# Mutating an antibody Fv against an Azospirillum DUF892 family protein

The target, a DUF892 family protein from an unclassified Azospirillum: MTELEYLNRHHEVTETYIGLARLRLQEGLPGEAGRLLDHCCQKLNELREERMGPELTAKAKAAGLIA

The starting Fv: VH: QVQLVQSGAEVKKPGSSVKVSCKASGGSISSLYISWVRQAPGQGLEWMGWILPIDDLTNYAQKFQGRVIITADESSNTAYMELNSLKSEDTAVYYCAKIRRYSKSGIFSSLIRALDIWGQGTMVTVSS VL: DIVLTQTPLSLPVSLGDQASISCRSSQSLLSYNGNTYLHWYLQKPGQSPKLLIYKVSNRFSGVPDRFSGSGSGTDFTLKISRVEAEDLGVYFCSQASPALTATFGAGTKLELK

Folding the sequences together gives this model.
């Protein structure tokens, strides 16, 4: 994926998942909000790995920077 | 340019279900937010929910929670809206529409959050 | 929930008139980042709605410059400097949340006298 694609998708994921989590909190559903934030982190990690490629991802995992 | 083409008109009995399709052409549906909006005869627009297919992520309006199911099939490039337990007040034209995220390509483009491309609409009539 | 109130609900005009449509929000639509996600749609008779103006004052692609939007906070206005026959129909204001929910005003029907 290109740098522009990554940055746009990263911005989109953070805006949408944070927006949804805030909505669930307003609805009195903190468990659902927590799951959305966990899902947000998971999606951001997936995007980082896709952008980095297999070699850099392996280095980052070995260094304990990502899971 | 993405285009959205919807399935044809339907006549349904109370208590039944309807499933309206929205097929995209000119681009993949996977990374699009597909929103569903309905319009009862002589009335305004009512948002029902949206899907982001790549994440299988949905959000439903509270009024329709439990009755509406929005899905997508990426292999056929088609989104679906299913409305269950139909009542006469569900008689409406049902639209799918794409949420525009950005004004232009670019790193830090502002979000727009507007519905920029609409399907032609699907009339659903619920009558005894 | 945010409520959008449009006035008038019906706006009879002659071709060539100026037209002005108001949309008022039950709470401020100004976001912390300076954005205001208020949009205007036109639904012509027998057609799907189409985006006209996004984020208060930005004309969407292909929209003539006789359309202008303005406002801030809770009060917003759509103006048409010289109404043409193709402008007849129902105008909706709309707002979008960070969760990409939408609410719509009840609509303003622009029609011939």

The site was helical, with acidic E12 and E15 among polar N8, H11 and T16. Y17 and L20 offered hydrophobic surface, while R9, R24 and K43 supplied positive charge. Antibody residues carry a VH or VL label throughout, and unlabelled residues belong to the target. Numbering is sequential along each chain, with no antibody scheme applied.

Every structure and binding outcome here was computed, not measured. Each candidate was made from the best design so far, called the parent sequence.

## Candidate 1: VH Y33S and VH N59I

VH Y33 packed against T16 and hydrogen-bonded to it, while VH N59 lay against L20 and hydrogen-bonded to R24. With both replaced, predicted affinity fell sharply, and the starting Fv remained the parent sequence.

The complex could not be modelled reliably. Serine lacks tyrosine's reach and isoleucine lacks asparagine's polar amide, so either mutation could have been responsible.

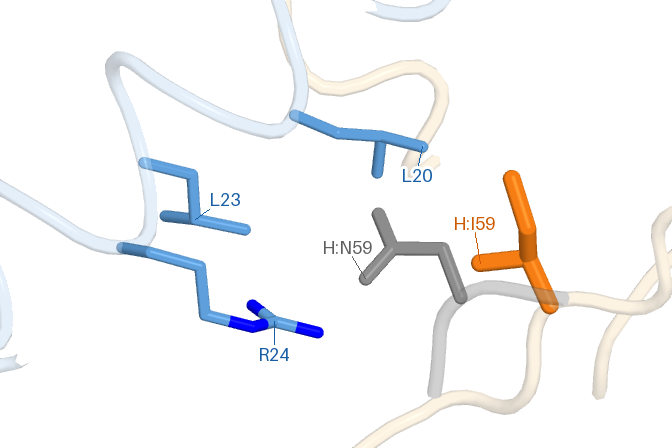
VH N59I is shown near L20, L23 and R24, with the old side chain gray, the new one orange and target residues blue. Dashes in these pictures mark polar contacts in a single prediction; the text goes by what most predictions agree on, which may be fewer bonds.

## Candidate 2: VH L57I and VH R113Y

VH L57 rested on Y17 and L20, and VH R113 formed a salt bridge with E15. The candidate came out behind in the prediction and was dropped.

VH I57 kept Y17 but traded L20 for L36, and VH Y113 only grazed E15. VL N33 gained a hydrogen bond to E15, probably too little to offset the lost charge pair and altered packing.

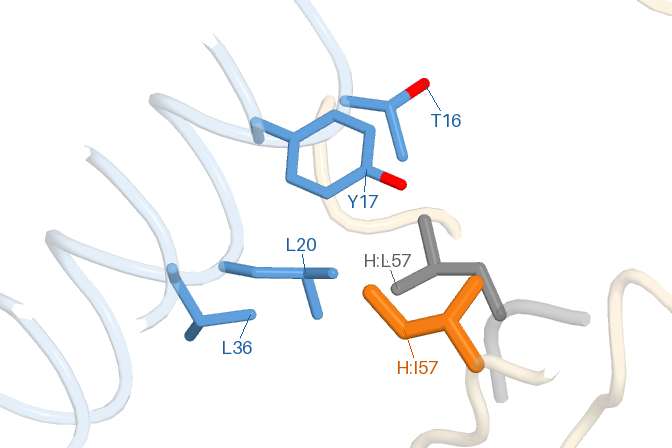
VH L57I is shown with T16, Y17, L20 and L36.

## Candidate 3: VH R101L and VH S109L

In CDR-H3, VH R101 packed against E12 and formed a salt bridge with it, whereas VH S109 just brushed H11. The two leucines were predicted to diminish binding greatly and were not kept.

No dependable binding geometry emerged. Removing a positive charge beside a glutamate is a plausible cause, though neither mutation was tested alone.

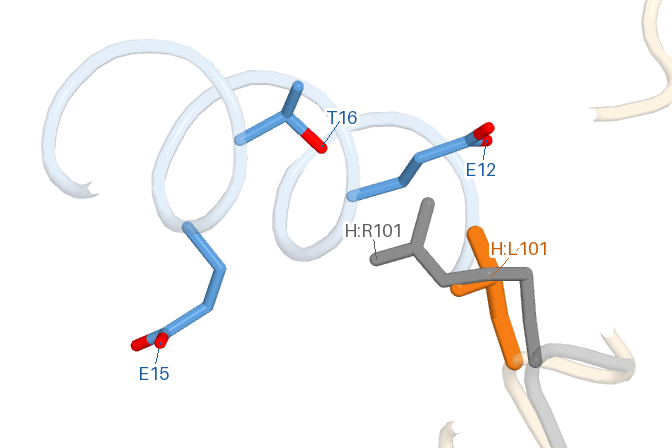
VH R101L is shown with E12, E15 and T16.

## Candidate 4: VH I54S and VL A102V

VH I54 in CDR-H2 made glancing contact with R9, and VL A102 in CDR-L3 had no consistent target partner. Predicted affinity rose, making this the new parent sequence.

VH S54 only skimmed K43, and VL V102 stayed off the target. The gains appeared in CDR-H3, with new packing of VH Y102 on R9, VH L111 on E12 and VH R113 on E15. The pair may have acted indirectly by letting that loop settle closer.

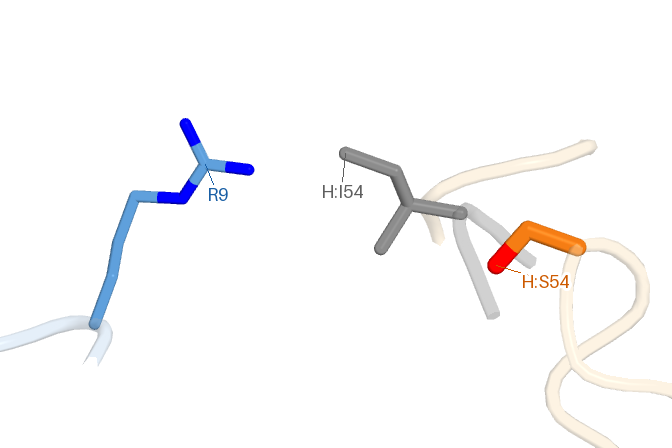
VH I54S is shown beside R9.

## Candidate 5: VH N59D, VH Y102W and VL A99L

In the parent sequence, VH N59 touched L20, VH Y102 spanned N8, R9 and E12, and VL A99 sat against G19 and L20. Together these mutations were expected to hurt binding, and they were discarded.

VH D59 formed a salt bridge with R24 but also approached negatively charged E27. VH W102 lost R9, while VL L99 added T16. VH L111 and VH R113 lost contacts too, suggesting that extra bulk or charge repulsion shifted the fit.

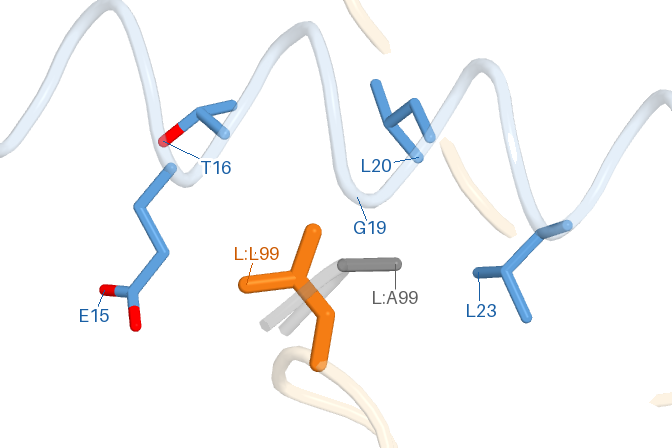
VL A99L is shown with E15, T16, G19, L20 and L23.

## Candidate 6: VH S105G and VL S31D

VH S105 had no lasting contact with the target, and VL S31 in CDR-L1 scarcely reached E15. Predicted affinity was essentially unchanged, so the parent sequence stood.

Neither new residue engaged the target. VH R101 gained packing on E12, while VH Y33 and VH R113 gave up some contacts. Both serines seemed peripheral to the interface.

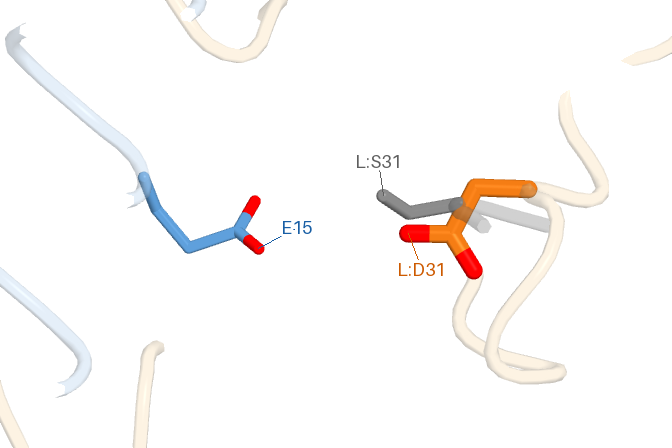
VL S31D is shown beside E15.

## Candidate 7: VH Y102Q and VL N33K

VH Y102 lay across N8, R9 and E12. VL N33 packed against H11 and hydrogen-bonded to both H11 and E15. Predicted affinity fell, and neither mutation was carried forward.

VH Q102 no longer held the target, VL K33 barely reached H11, and VH Y33 lost its contacts with E12. Glutamine probably could not replace the broad aromatic surface, and lysine may have been too long for the asparagine's niche.

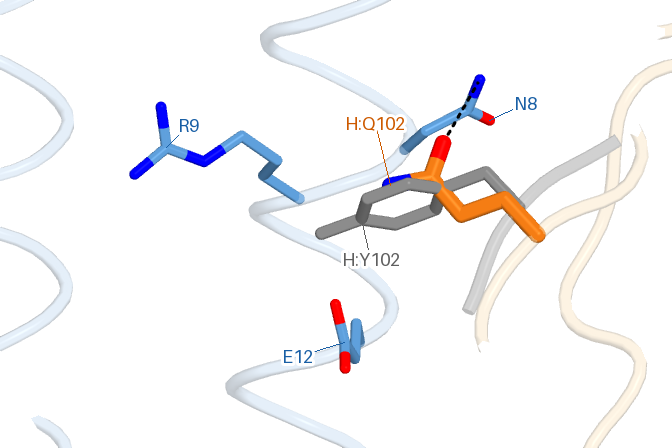
VH Y102Q is shown with N8, R9 and E12.

## Candidate 8: VH T58S and VH F108Y

VH T58 in CDR-H2 lightly touched R24, while VH F108 in CDR-H3 had no stable contact. This candidate came out ahead in the prediction and became the parent sequence.

Both new residues behaved much like the old ones. Elsewhere, VH D55 gained packing on Y17, and VH R101 moved near the similarly charged R9. These mixed changes do not clearly explain the gain.

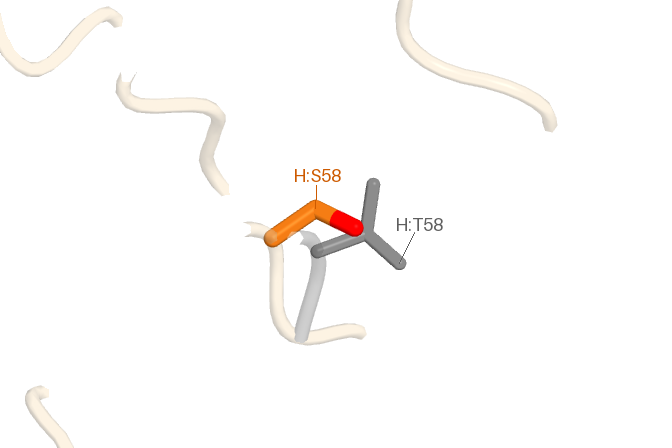
VH T58S is shown with no target residue close enough to draw.

## Candidate 9: VH S31D, VH D55R and VH I107V

VH D55 formed salt bridges with R9 and K43, hydrogen-bonded to Y17, and packed against Y17 and K43. VH I107 rested on L7, and VH S31 had no regular partner. The combination was expected to hurt binding severely and was rejected.

VH R55 lay against K43, putting two positive charges together. VH V107 only brushed L4, VH D31 stayed unengaged, and VH W50 and VL Y32 lost packing. Swapping salt bridges for repulsion probably contributed in this pose, but the three effects could not be separated.

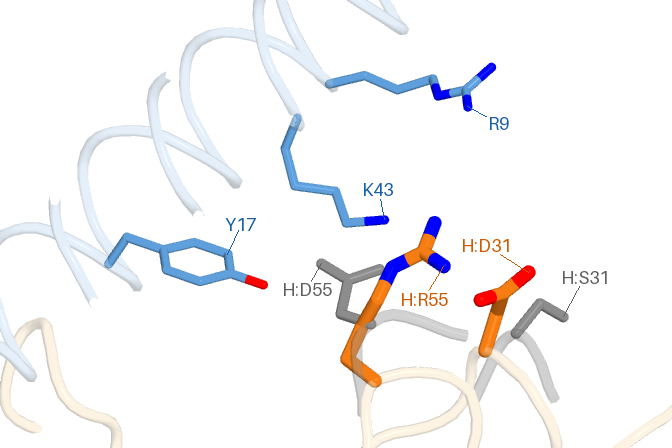
VH D55R and VH S31D are shown with R9, Y17 and K43.

## Candidate 10: VH Y33V, VL N33H and VL Y37N

All three original residues combined packing with hydrogen bonds: VH Y33 bonded to E12, VL N33 to H11 and E15, and VL Y37 to E15. The mutations were predicted to diminish binding, leaving the parent sequence in place.

VL H33 still bonded to H11 and packed against H11 and E15, but VH V33 and VL N37 lost steady contact. The shorter side chains apparently could not reach the glutamates as the tyrosines had.

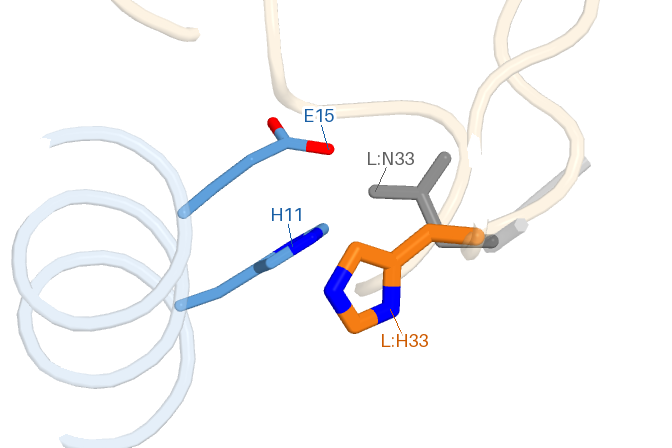
VL N33H is shown with H11 and E15.

## Candidate 11: VH D55R, VH G106Q and VL S97T

VH D55 was still paired with R9 and K43 and bonded to Y17. Neither VH G106 nor VL S97 consistently touched the target. The trio was predicted to boost binding, and all three entered the parent sequence.

This time VH R55 formed a salt bridge with E12 and packed against Y17. VH Q106 grazed L4, and VL T97 remained unengaged. The VH S58 backbone gained a hydrogen bond to R24, VH Y33 packed against T16, and VH R101 packed against E12 and moved clear of R9, although VH S110 and VH R113 lost contacts.

The same arginine had sat against K43 in candidate 9. Its value therefore seemed to depend on the accompanying mutations and on which charge it faced.

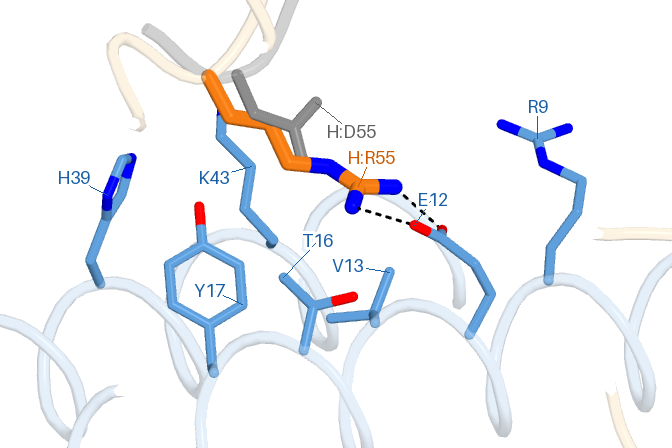
VH D55R is shown with R9, E12, V13, T16, Y17, H39 and K43.

## Candidate 12: VH I107V and VL N33D

By now VH I107 only skimmed L4, and VL N33 made marginal contact with H11 and E15. The candidate came out about level in the prediction and was not adopted.

VH V107 still skimmed L4. VL D33 packed against H11 but brought its negative charge near E15, while the VH S109 backbone gained a hydrogen bond to N8. The added contacts may have balanced the repulsion.

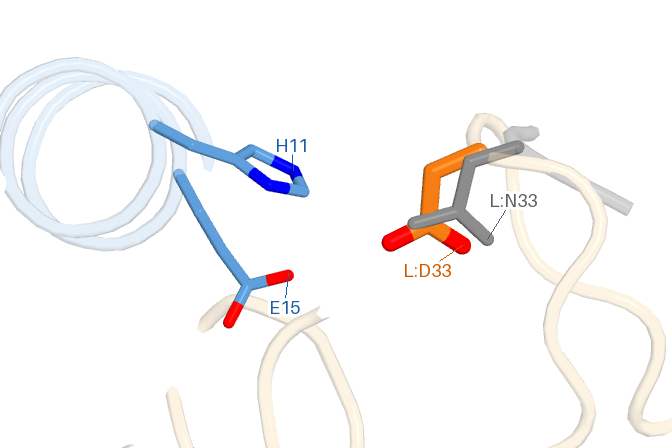
VL N33D is shown with H11 and E15.

## Candidate 13: VH I107V, VL Y32S and VL N33D

This candidate repeated the previous two mutations at lightly engaged positions and also replaced VL Y32, which hydrogen-bonded to H11 and E15. Predicted affinity fell, so the parent sequence was retained.

VL S32 made no stable contact, and VH R101 lost its salt bridge with E15. VL D33 bonded to H11 but remained close to E15. Since the other two mutations were neutral together, the comparison pointed to VL Y32S in this background, probably because serine could not reach the tyrosine's partners.

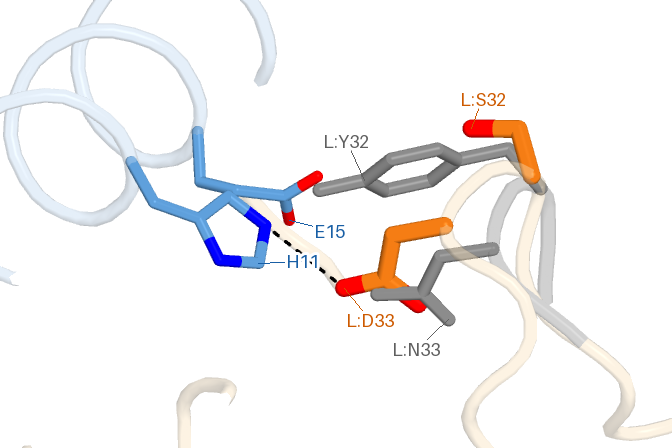
VL N33D and VL Y32S are shown with H11 and E15.

## Candidate 14: VH S54I, VH R55D and VH Q106G

These mutations restored three starting residues. VH R55 had engaged E12 and Y17, while VH S54 brushed K43 and VH Q106 brushed L4. The reversion came out behind in the prediction and was set aside.

VH D55 recovered its bonds to R9, K43 and Y17, and the other two positions stayed marginal. VH R113 and VL N33 gained contacts, but VH Y33 lost packing on T16, VH W50 lost L20, and VH S58 lost its backbone bond to R24. The restored salt bridges may have come at the expense of the surrounding fit.

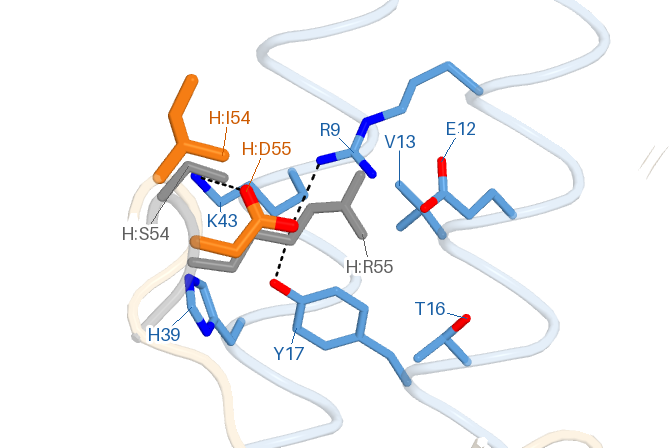
VH R55D and VH S54I are shown with target residues including R9, E12, Y17 and K43.

## Candidate 15: VH K104D, VH I112V and VL N33D

VH K104 and VH I112 in CDR-H3 had no persistent target contacts, and VL N33 lightly touched H11 and E15. Predicted affinity fell steeply, and the mutations were not kept.

Both VH positions remained off the target, while VL D33 sat near E15 without its earlier packing on H11. VH R101 lost its bonds to E15 and T16, and VH Y33 lost packing on T16. Because VL N33D was tolerated in candidate 12, the further negative charge or a reshaped CDR-H3 may have made the difference.

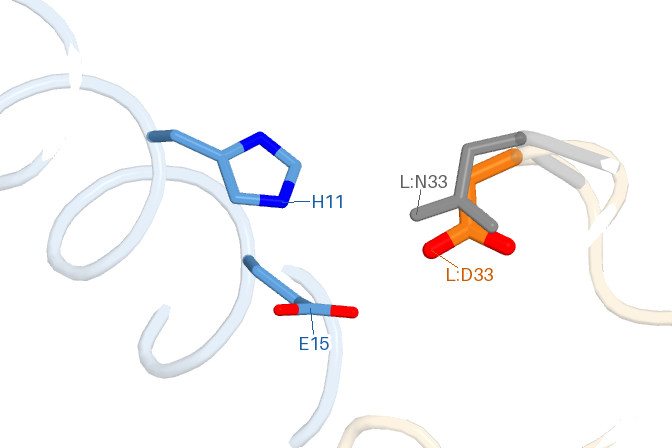
VL N33D is shown beside H11 and E15.

## The resulting Fv

Candidate 11 was the best design overall: VH: QVQLVQSGAEVKKPGSSVKVSCKASGGSISSLYISWVRQAPGQGLEWMGWILPSRDLSNYAQKFQGRVIITADESSNTAYMELNSLKSEDTAVYYCAKIRRYSKSQIYSSLIRALDIWGQGTMVTVSS VL: DIVLTQTPLSLPVSLGDQASISCRSSQSLLSYNGNTYLHWYLQKPGQSPKLLIYKVSNRFSGVPDRFSGSGSGTDFTLKISRVEAEDLGVYFCSQATPALTVTFGAGTKLELK

It carried VH I54S, VH D55R, VH T58S, VH G106Q, VH F108Y, VL S97T and VL A102V. It came out far ahead of the starting Fv in the prediction, with moderate confidence in the modelled interface.

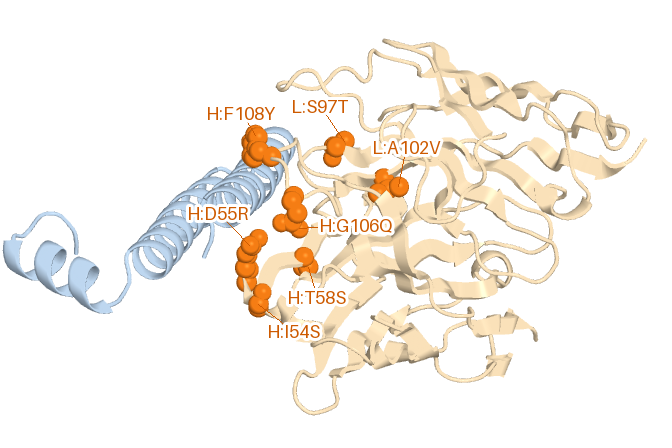
The final complex is shown with the target pale blue, the Fv pale orange and side chains that differ from the start as orange spheres.

## What this target wants from a binder

The predictions favored positive charges and long hydrogen-bonding side chains around E12 and E15. Arginines at VH 55, VH 101 and VH 113 supplied the salt bridges, although arginine at VH 55 was favored only in the combination where it reached E12. Tyrosine at VH 33 bonded to E12 and T16, tyrosine at VL 32 bonded to H11 and E15, and tyrosine at VH 102 covered N8, R9 and E12.

Around that polar center, the favored model placed hydrophobic VH W50 and VH L57 over T16, Y17 and L20, with small VL A99 against G19 and L20. VH L111 lay across H11 and both glutamates, VH Y108 reached L4, and neutral VH N59 and the VH S58 backbone held R24.

The predictions disfavored combinations that shortened the contacting tyrosines, removed the arginines facing the glutamates, set an arginine against K43, or added acidic residues to CDR-H3 and CDR-L1 together. They also favored some modest substitutions at positions with little direct contact. Because the mutations came in groups, most of these preferences are better supported for combinations than for single residues.